# Side-chain chemistry at a nanobody interface with FliW

A surface that mixes aromatic and aliphatic side chains with charged groups and exposed backbone poses a double problem: a binder must cover the nonpolar patches without leaving buried polar groups unpaired. The flagellar assembly factor FliW from Verrucomicrobiota presented such a surface to a nanobody. All structures, and all gains, losses or ties in binding, were computed rather than measured.

Target sequence: MNTCATIEAVEATDVSDLEPLPVQSENVIQFPLGILGFEKIKRFALLESPQELPFRWLQVIDQPNLAFLVLPATQFLPSYQPDVPADDVKFLGISQPEDALLFNIVTLRPGGVSTVNLKGPVVINRFTLKAKQVVLANAAEYSVQHPLTKTI

Starting nanobody: QVQLVESGGGSVQAGGSLRLSCAASGNTSDILNLGWFRQAPGKEREGVAALIVVFNRTYYADSVKGRFTVSLDNAKNTVYLQMNSLKPEDTALYYCAARTKDIGAFEFSPSNFDYWGQGTQVTVSA

Here is the predicted structure of the unmutated complex.
Amino acid sequence: MNTCATIEAVEATDVSDLEPLPVQSENVIQFPLGILGFEKIKRFALLESPQELPFRWLQVIDQPNLAFLVLPATQFLPSYQPDVPADDVKFLGISQPEDALLFNIVTLRPGGVSTVNLKGPVVINRFTLKAKQVVLANAAEYSVQHPLTKTI
Amino acid sequence: QVQLVESGGGSVQAGGSLRLSCAASGNTSDILNLGWFRQAPGKEREGVAALIVVFNRTYYADSVKGRFTVSLDNAKNTVYLQMNSLKPEDTALYYCAARTKDIGAFEFSPSNFDYWGQGTQVTVSA
């Protein structure tokens, strides 16, 4: 049996130091380079619903019928230590780790076991609302299709 | 393989209500999205309402918000479209559709749905 990382394991640890959503949902998040495969889409909102937490939606503002499912994997995978490249930190205007919100894109899969992209998180400057999907400096340590432990 | 069978279409006067049903069978555990599309004569097929099964999260076209409700009965593998305050502009052939392919980006578009019903006619007279 393949044992996947579980969401429950993280709630009791360092998650309290990372506020999951300081950005108000009506605020426009700017992706100057878009998201991989959607490079022309620049404007997003980060939406949450209590019954869907810890999952959130990156809603495309200009296309209401298009969205990405995301979750903050650092809050649920203790071994996940994303190393954001220095050029991306500079691009985003991030001065210290607390300036950044980090979310991972989820792929829903038939048959119940969904995956999360640990190599290419979305990083948001919580103050400027500028964002980028980055390739981690330590991406070789992680999978683009890391299994979630619970059927979603 | 998924099979979809619509029912509940018919004729109604403006302001009336209809409830469409779509029974899903086959490999229904593979269904990630269920949705309703419609096509009026001479027009492109357009999205009406849909849901993401795992979250029971719903989407609606702006033209139907507040008037139509999509819902899922998991025990019967049946999705419903409750249509209230019907207008002549709602006249169309209504299709149930299902998506079983991976969802990285959730896009409500006919090209993302791989199984379709035969359609049920809804006619709304002035």

Residues were numbered sequentially along each chain, not by an antibody scheme. In the starting model, CDR1 lay against target L108, R109 and P110, while CDR2 met target E52, F55 and W57. CDR3 formed backbone hydrogen bonds with target N65, A67 and L108. Each mutant was made from, and compared with, the best design so far, termed the reference.

## CDR2 and CDR3 around target W57 and L66

The replacement R57->V altered a CDR2 arginine that formed a salt bridge with target E52 and rested against target W57. The mutant scored above the starting design and became the reference. The valine contacted target F55 and W57 in a shifted pose. Binder I52 reached target L108, and binder F55 left target E52, W57 and L69 for S114 and L148. A small nonpolar side chain plausibly suited the aromatic patch, although its effect could not be separated from the wider rearrangement.

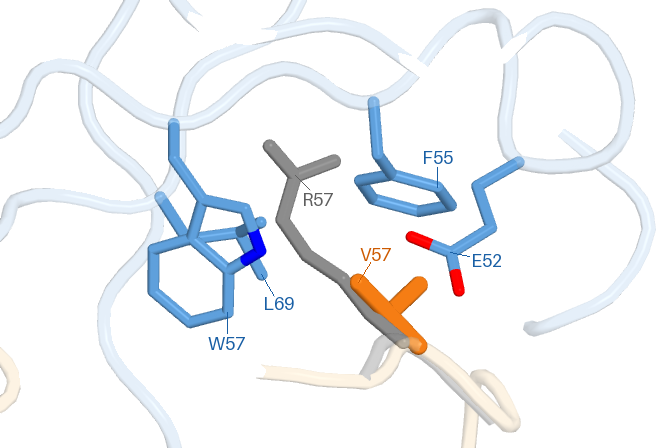
R57->V with the old binder laid onto the new pose, showing the old side chain in gray, the new one in orange and target E52, F55, W57 and L69 in blue. Each close-up shows one of several predicted models, with close polar atoms joined by dashes; the description keeps to bonds found in a majority of the models.

In CDR3, E107->L changed a glutamate that lay against target L66. Predicted affinity fell sharply. The complex could not be modelled reliably, so no new contacts could be assigned. Despite its nonpolar neighbour, this position may have needed a polar tip facing solvent.

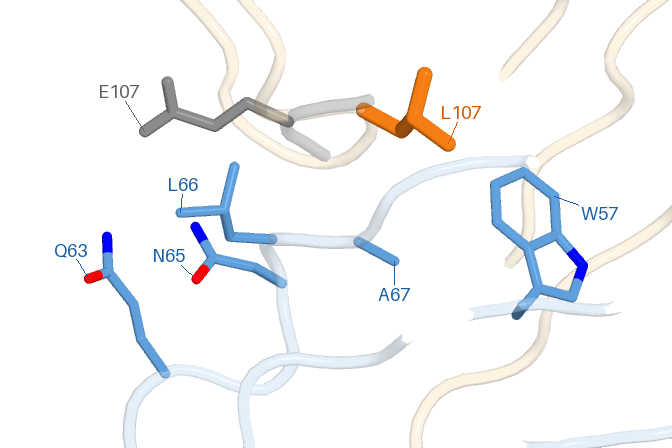
E107->L laid onto the reference pose, with target W57, Q63, N65, L66 and A67.

T58->Y replaced a CDR2 threonine that made backbone hydrogen bonds to target E52 and W57 and a further hydrogen bond to E52. This mutant ranked far lower than the reference. Tyrosine kept the backbone bonds but lost the additional one, suggesting that the short threonine had placed its hydroxyl where a long phenol could not.

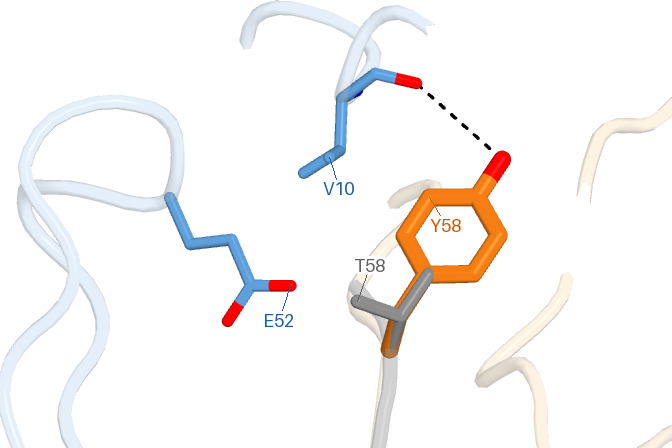
T58->Y near target V10 and E52, with the old binder laid onto the new pose.

## Residues near the target loop from L108 to P110

K101->G removed a CDR3 side chain that had no persistent contact with FliW. The replacement was expected to reduce affinity greatly. No dependable pose emerged, and contacts did not explain the loss, although glycine may have made the loop too flexible.

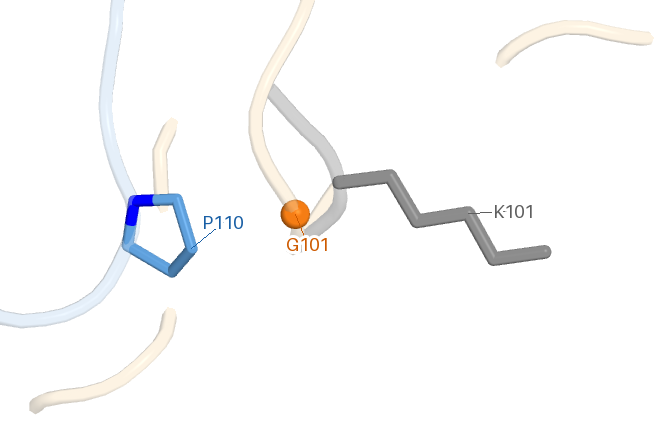
K101->G superposed on the reference pose, with target P110.

N33->R + D102->N + E107->I spanned CDR1 and CDR3. Binder N33 had grazed target L108, binder D102 had paired with target R109 and contacted P110, and binder E107 had adjoined target L66. The combination underperformed heavily in silico and yielded no trustworthy complex. Neutralizing the aspartate, adding a bulky cation and making position 107 nonpolar were all possible causes.

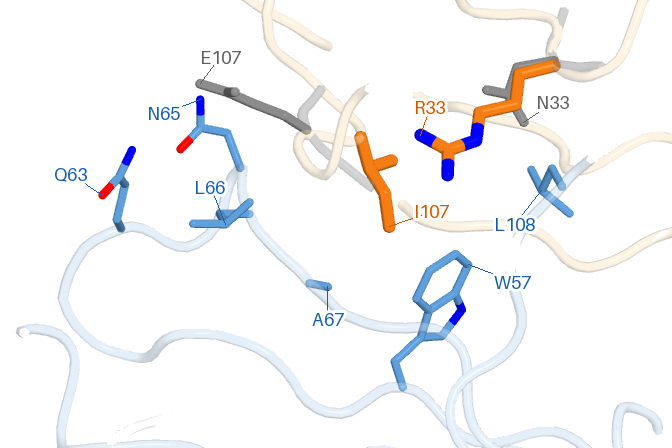
E107->I and N33->R laid onto the reference pose, with target W57, Q63, N65, L66, A67 and L108.

T100->I exchanged a CDR3 threonine that only brushed target P110. Predicted affinity was essentially unchanged, and the reference was retained. Isoleucine made the same marginal contact, so the hydroxyl probably contributed little.

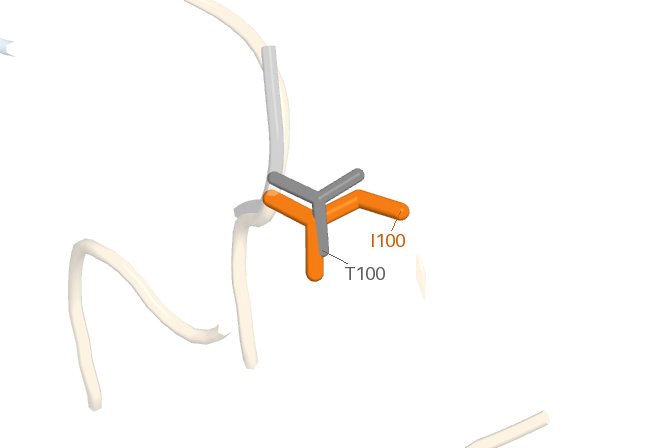
T100->I, with no target residue close enough to be drawn.

## Nonpolar contacts across the binding loops

In V54->I + A105->V + E107->Q, the original CDR2 valine had skirted target G112, S114 and K150. The CDR3 alanine had sat against target F38 and F68, and the glutamate against target L66. The mutant ranked about level with the reference and was not carried forward. Binder I54 remained peripheral, V105 added target L66 to the alanine's contacts, and Q107 stayed against that same leucine. Binder F55 also gained a backbone hydrogen bond to target K150. Tolerance of glutamine suggested that polarity mattered more than charge at binder position 107, although opposing effects could have cancelled.

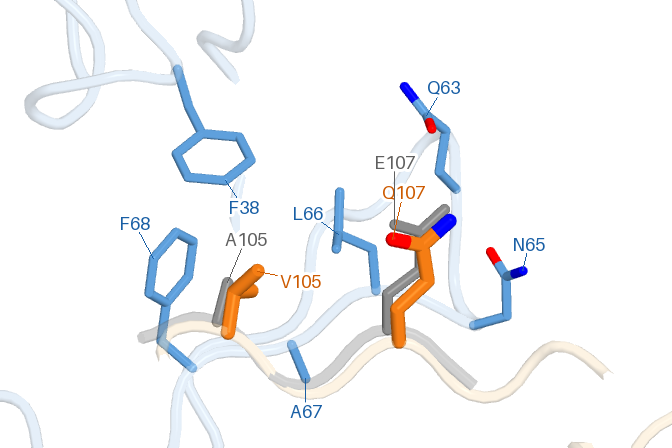
A105->V and E107->Q with target F38, Q63, N65, L66, A67 and F68.

L32->F + V54->W + Y59->H involved the CDR1 leucine that covered target L108, R109 and P110, together with the peripheral CDR2 valine. The tyrosine, also in CDR2, had contacted target W57 and A67 and hydrogen-bonded to target Q59 and the P64 backbone. This mutant scored far below the reference, and its placement on FliW was uncertain. The larger rings may have crowded the target loop, or histidine may have fallen short of the tyrosine's partners.

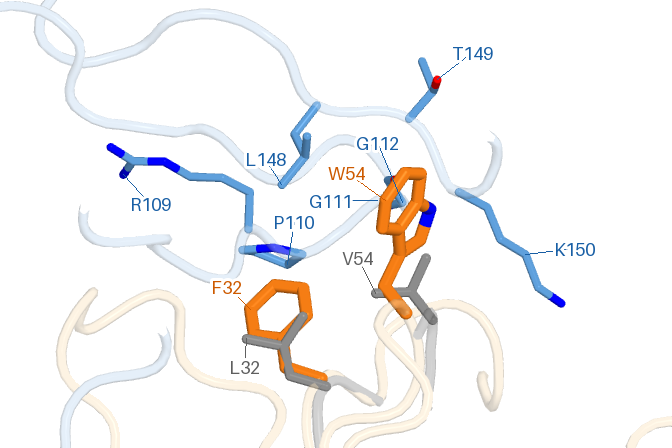
V54->W and L32->F laid onto the reference pose, with target R109 to G112 and L148 to K150.

S29->Y + D30->A + I52->V altered CDR1 and CDR2. Binder S29 had lightly touched target G111, binder D30 had grazed target P110 and G111, and binder I52 had nestled against target W57 and L108. A large drop in predicted affinity followed, with no reliable binding geometry. Shortening the isoleucine could have loosened the nonpolar packing, but the CDR1 replacements could equally have been responsible.

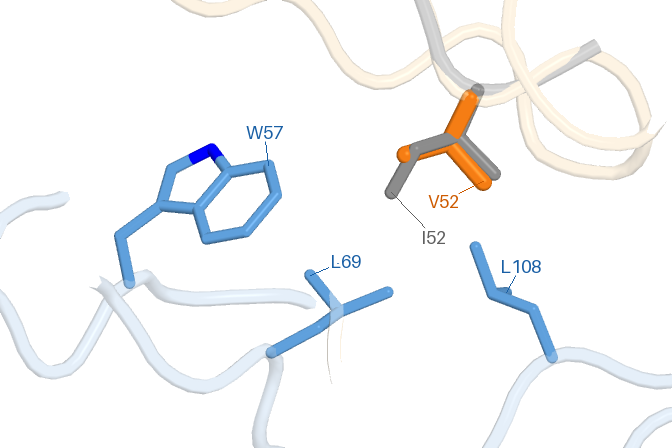
I52->V superposed on the reference pose, with target W57, L69 and L108.

## CDR3 between target F68 and R109

V57->R + R99->E + G104->F restored the CDR2 arginine in place of the valine that contacted target F55 and W57. In CDR3, R99 had lacked a steady partner, and G104 had only skimmed target F68, I105, V106 and T107. The mutant outperformed the reference in silico, and all three replacements were carried forward.

The pose shifted, and binder R57 regained its salt bridge with target E52. Binder F55 returned to target E52 and W57 from L108 and S114, binder D30 settled against target P110, and binder I52 lost target L108. The new F104 ring lay against target F38, F68 and I105, whereas binder E99 made no steady contact. Filling a nonpolar space left open by glycine was a plausible benefit, but no replacement could be credited individually.

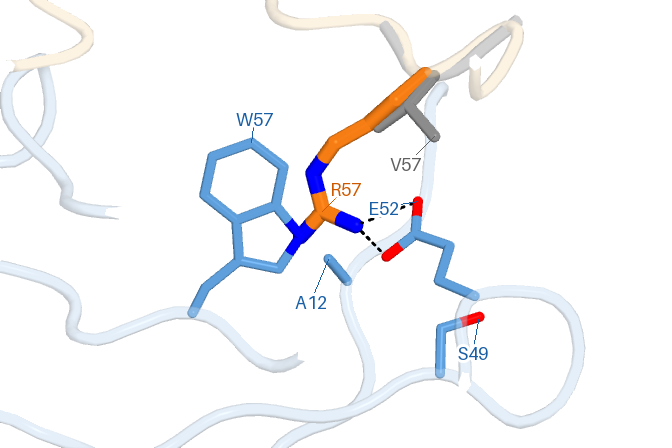
V57->R with target A12, S49, E52 and W57, the old binder laid onto the new pose.

K101->E + F104->G + N112->E removed that ring from target F38, F68 and I105 and added two carboxylates to CDR3. Binder K101 had lain at the edge of target P110, and N112 had no regular partner. Predicted affinity dropped steeply. Glycine made only glancing contacts, neither glutamate gained a partner, and binder F106 lost its packing against target A67. The vacated patch offered a likely explanation, although the added negative charge may also have contributed.

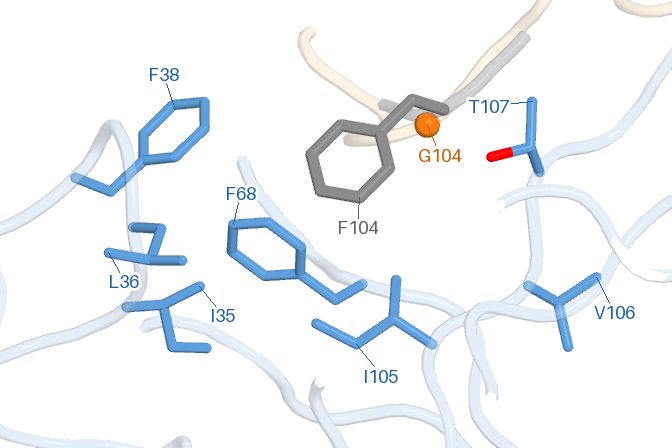
F104->G with target I35, L36, F38, F68, I105, V106 and T107.

D102->I replaced the CDR3 aspartate that contacted target T107 and formed a salt bridge with target R109. The mutant scored far below the reference. Isoleucine still touched the arginine, but the ion pair and the T107 contact disappeared, as did the packing of binder F106 against target A67. Nonpolar contact apparently could not substitute for charge pairing.

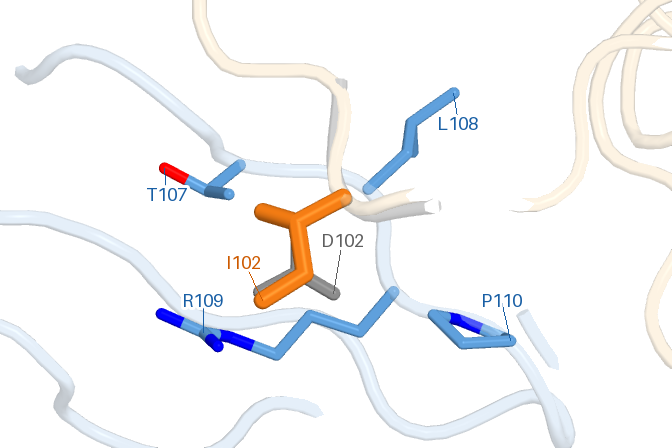
D102->I with target T107, L108, R109 and P110.

F104->L put an aliphatic side chain in place of the CDR3 ring that met target F38, F68 and I105. The two designs ranked about equally, and phenylalanine was kept. Leucine made only light contact with target A67, F68, I105, V106 and T107. The looser packing did not explain the tie, which suggested that moderate nonpolar bulk sufficed without an aromatic ring.

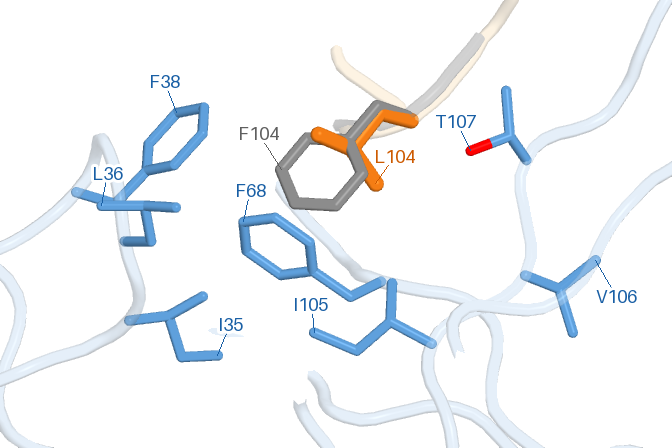
F104->L with target I35, L36, F38, F68, I105, V106 and T107.

## The CDR2 rim and the target loop around P110

Y59->M changed a CDR2 tyrosine that, in the current pose, had no lasting contact with FliW. Predicted affinity held steady, and the reference stayed in place. Methionine likewise found no partner, consistent with a position that lay outside the interface in this design.

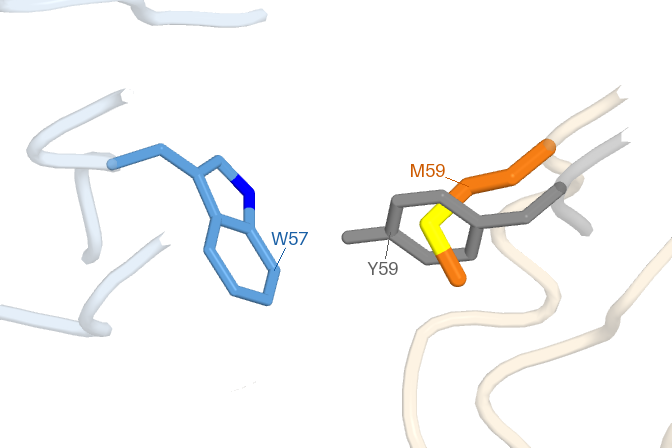
Y59->M with target W57.

In CDR1, D30->W replaced an aspartate that rested on target P110. The mutant ranked far lower and could not be placed on the target with confidence. The indole may have been too large for the turn at target P110 and G111, or a small polar group may have been needed there.

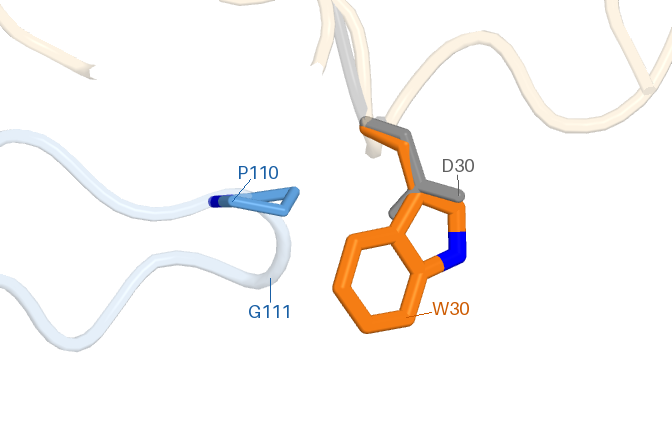
D30->W laid onto the reference pose, with target P110 and G111.

D102->T introduced a neutral polar residue where the CDR3 aspartate contacted target T107 and paired with R109. This replacement was expected to reduce affinity substantially. Threonine remained against the arginine but lacked both the salt bridge and the T107 contact. Together with the isoleucine mutant and the combination containing asparagine, it pointed to a need for negative charge rather than polarity alone.

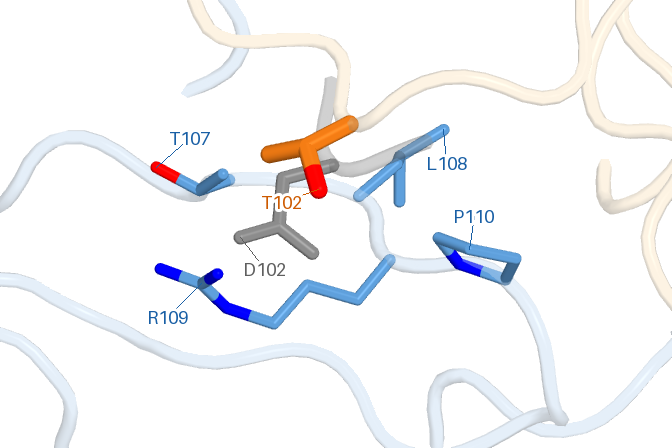
D102->T with target T107, L108, R109 and P110.

## The target segment from P64 to A67

F106->W enlarged a CDR3 residue that contacted target W57, A67, L69 and L108 and shared a backbone hydrogen bond with A67. Predicted affinity rose, and the mutant became the reference. Tryptophan kept the backbone bond but lay along target N65, L66 and A67, while binder Y59 gained contacts with target P64 and N65. Closer coverage of this segment probably outweighed the nonpolar contacts that were given up.

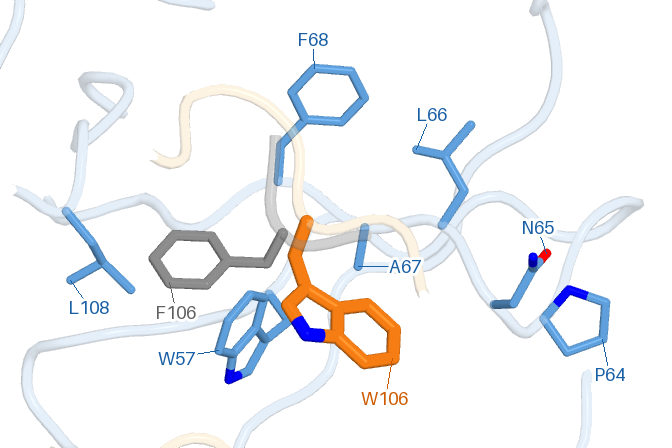
F106->W with target W57, P64, N65, L66, A67, F68 and L108.

## The complete interface

The best design overall differed from the start by R99->E + G104->F + F106->W, position 57 having returned to arginine. It ranked far higher than the starting nanobody, and its interface was modelled with confidence.

Final nanobody: QVQLVESGGGSVQAGGSLRLSCAASGNTSDILNLGWFRQAPGKEREGVAALIVVFNRTYYADSVKGRFTVSLDNAKNTVYLQMNSLKPEDTALYYCAAETKDIFAWEFSPSNFDYWGQGTQVTVSA

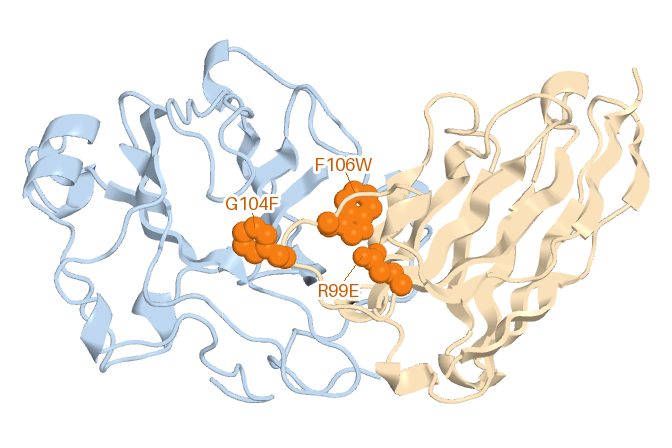
The whole final complex, with FliW in pale blue, the nanobody in pale orange and the side chains that differ from the start as orange spheres.

The predictions favored a CDR3 anchored by backbone hydrogen bonds from binder I103, W106 and F108 to target L108, A67 and N65, respectively. Within that loop, they favored aspartate at 102 opposite target R109, phenylalanine or leucine at 104 near target F68 and I105, and tryptophan at 106 along target N65 to A67. Binder position 105 accepted a small nonpolar residue against target F38 and F68, whereas 107 appeared to need a polar one. The contribution of binder E99 was never isolated.

On the flanks, the preferred model placed binder D30 and L32 against target P110, and nonpolar binder I52 and F55 against target W57. Binder position 57 accommodated valine or an arginine paired with target E52, depending on the pose. The predictions argued against neutralizing binder D102 and against placing tryptophan at 30, tyrosine at 58, glycine at 101 or leucine at 107. Added hydrophobic bulk appeared useful mainly where CDR3 met the target surface around A67 and F68.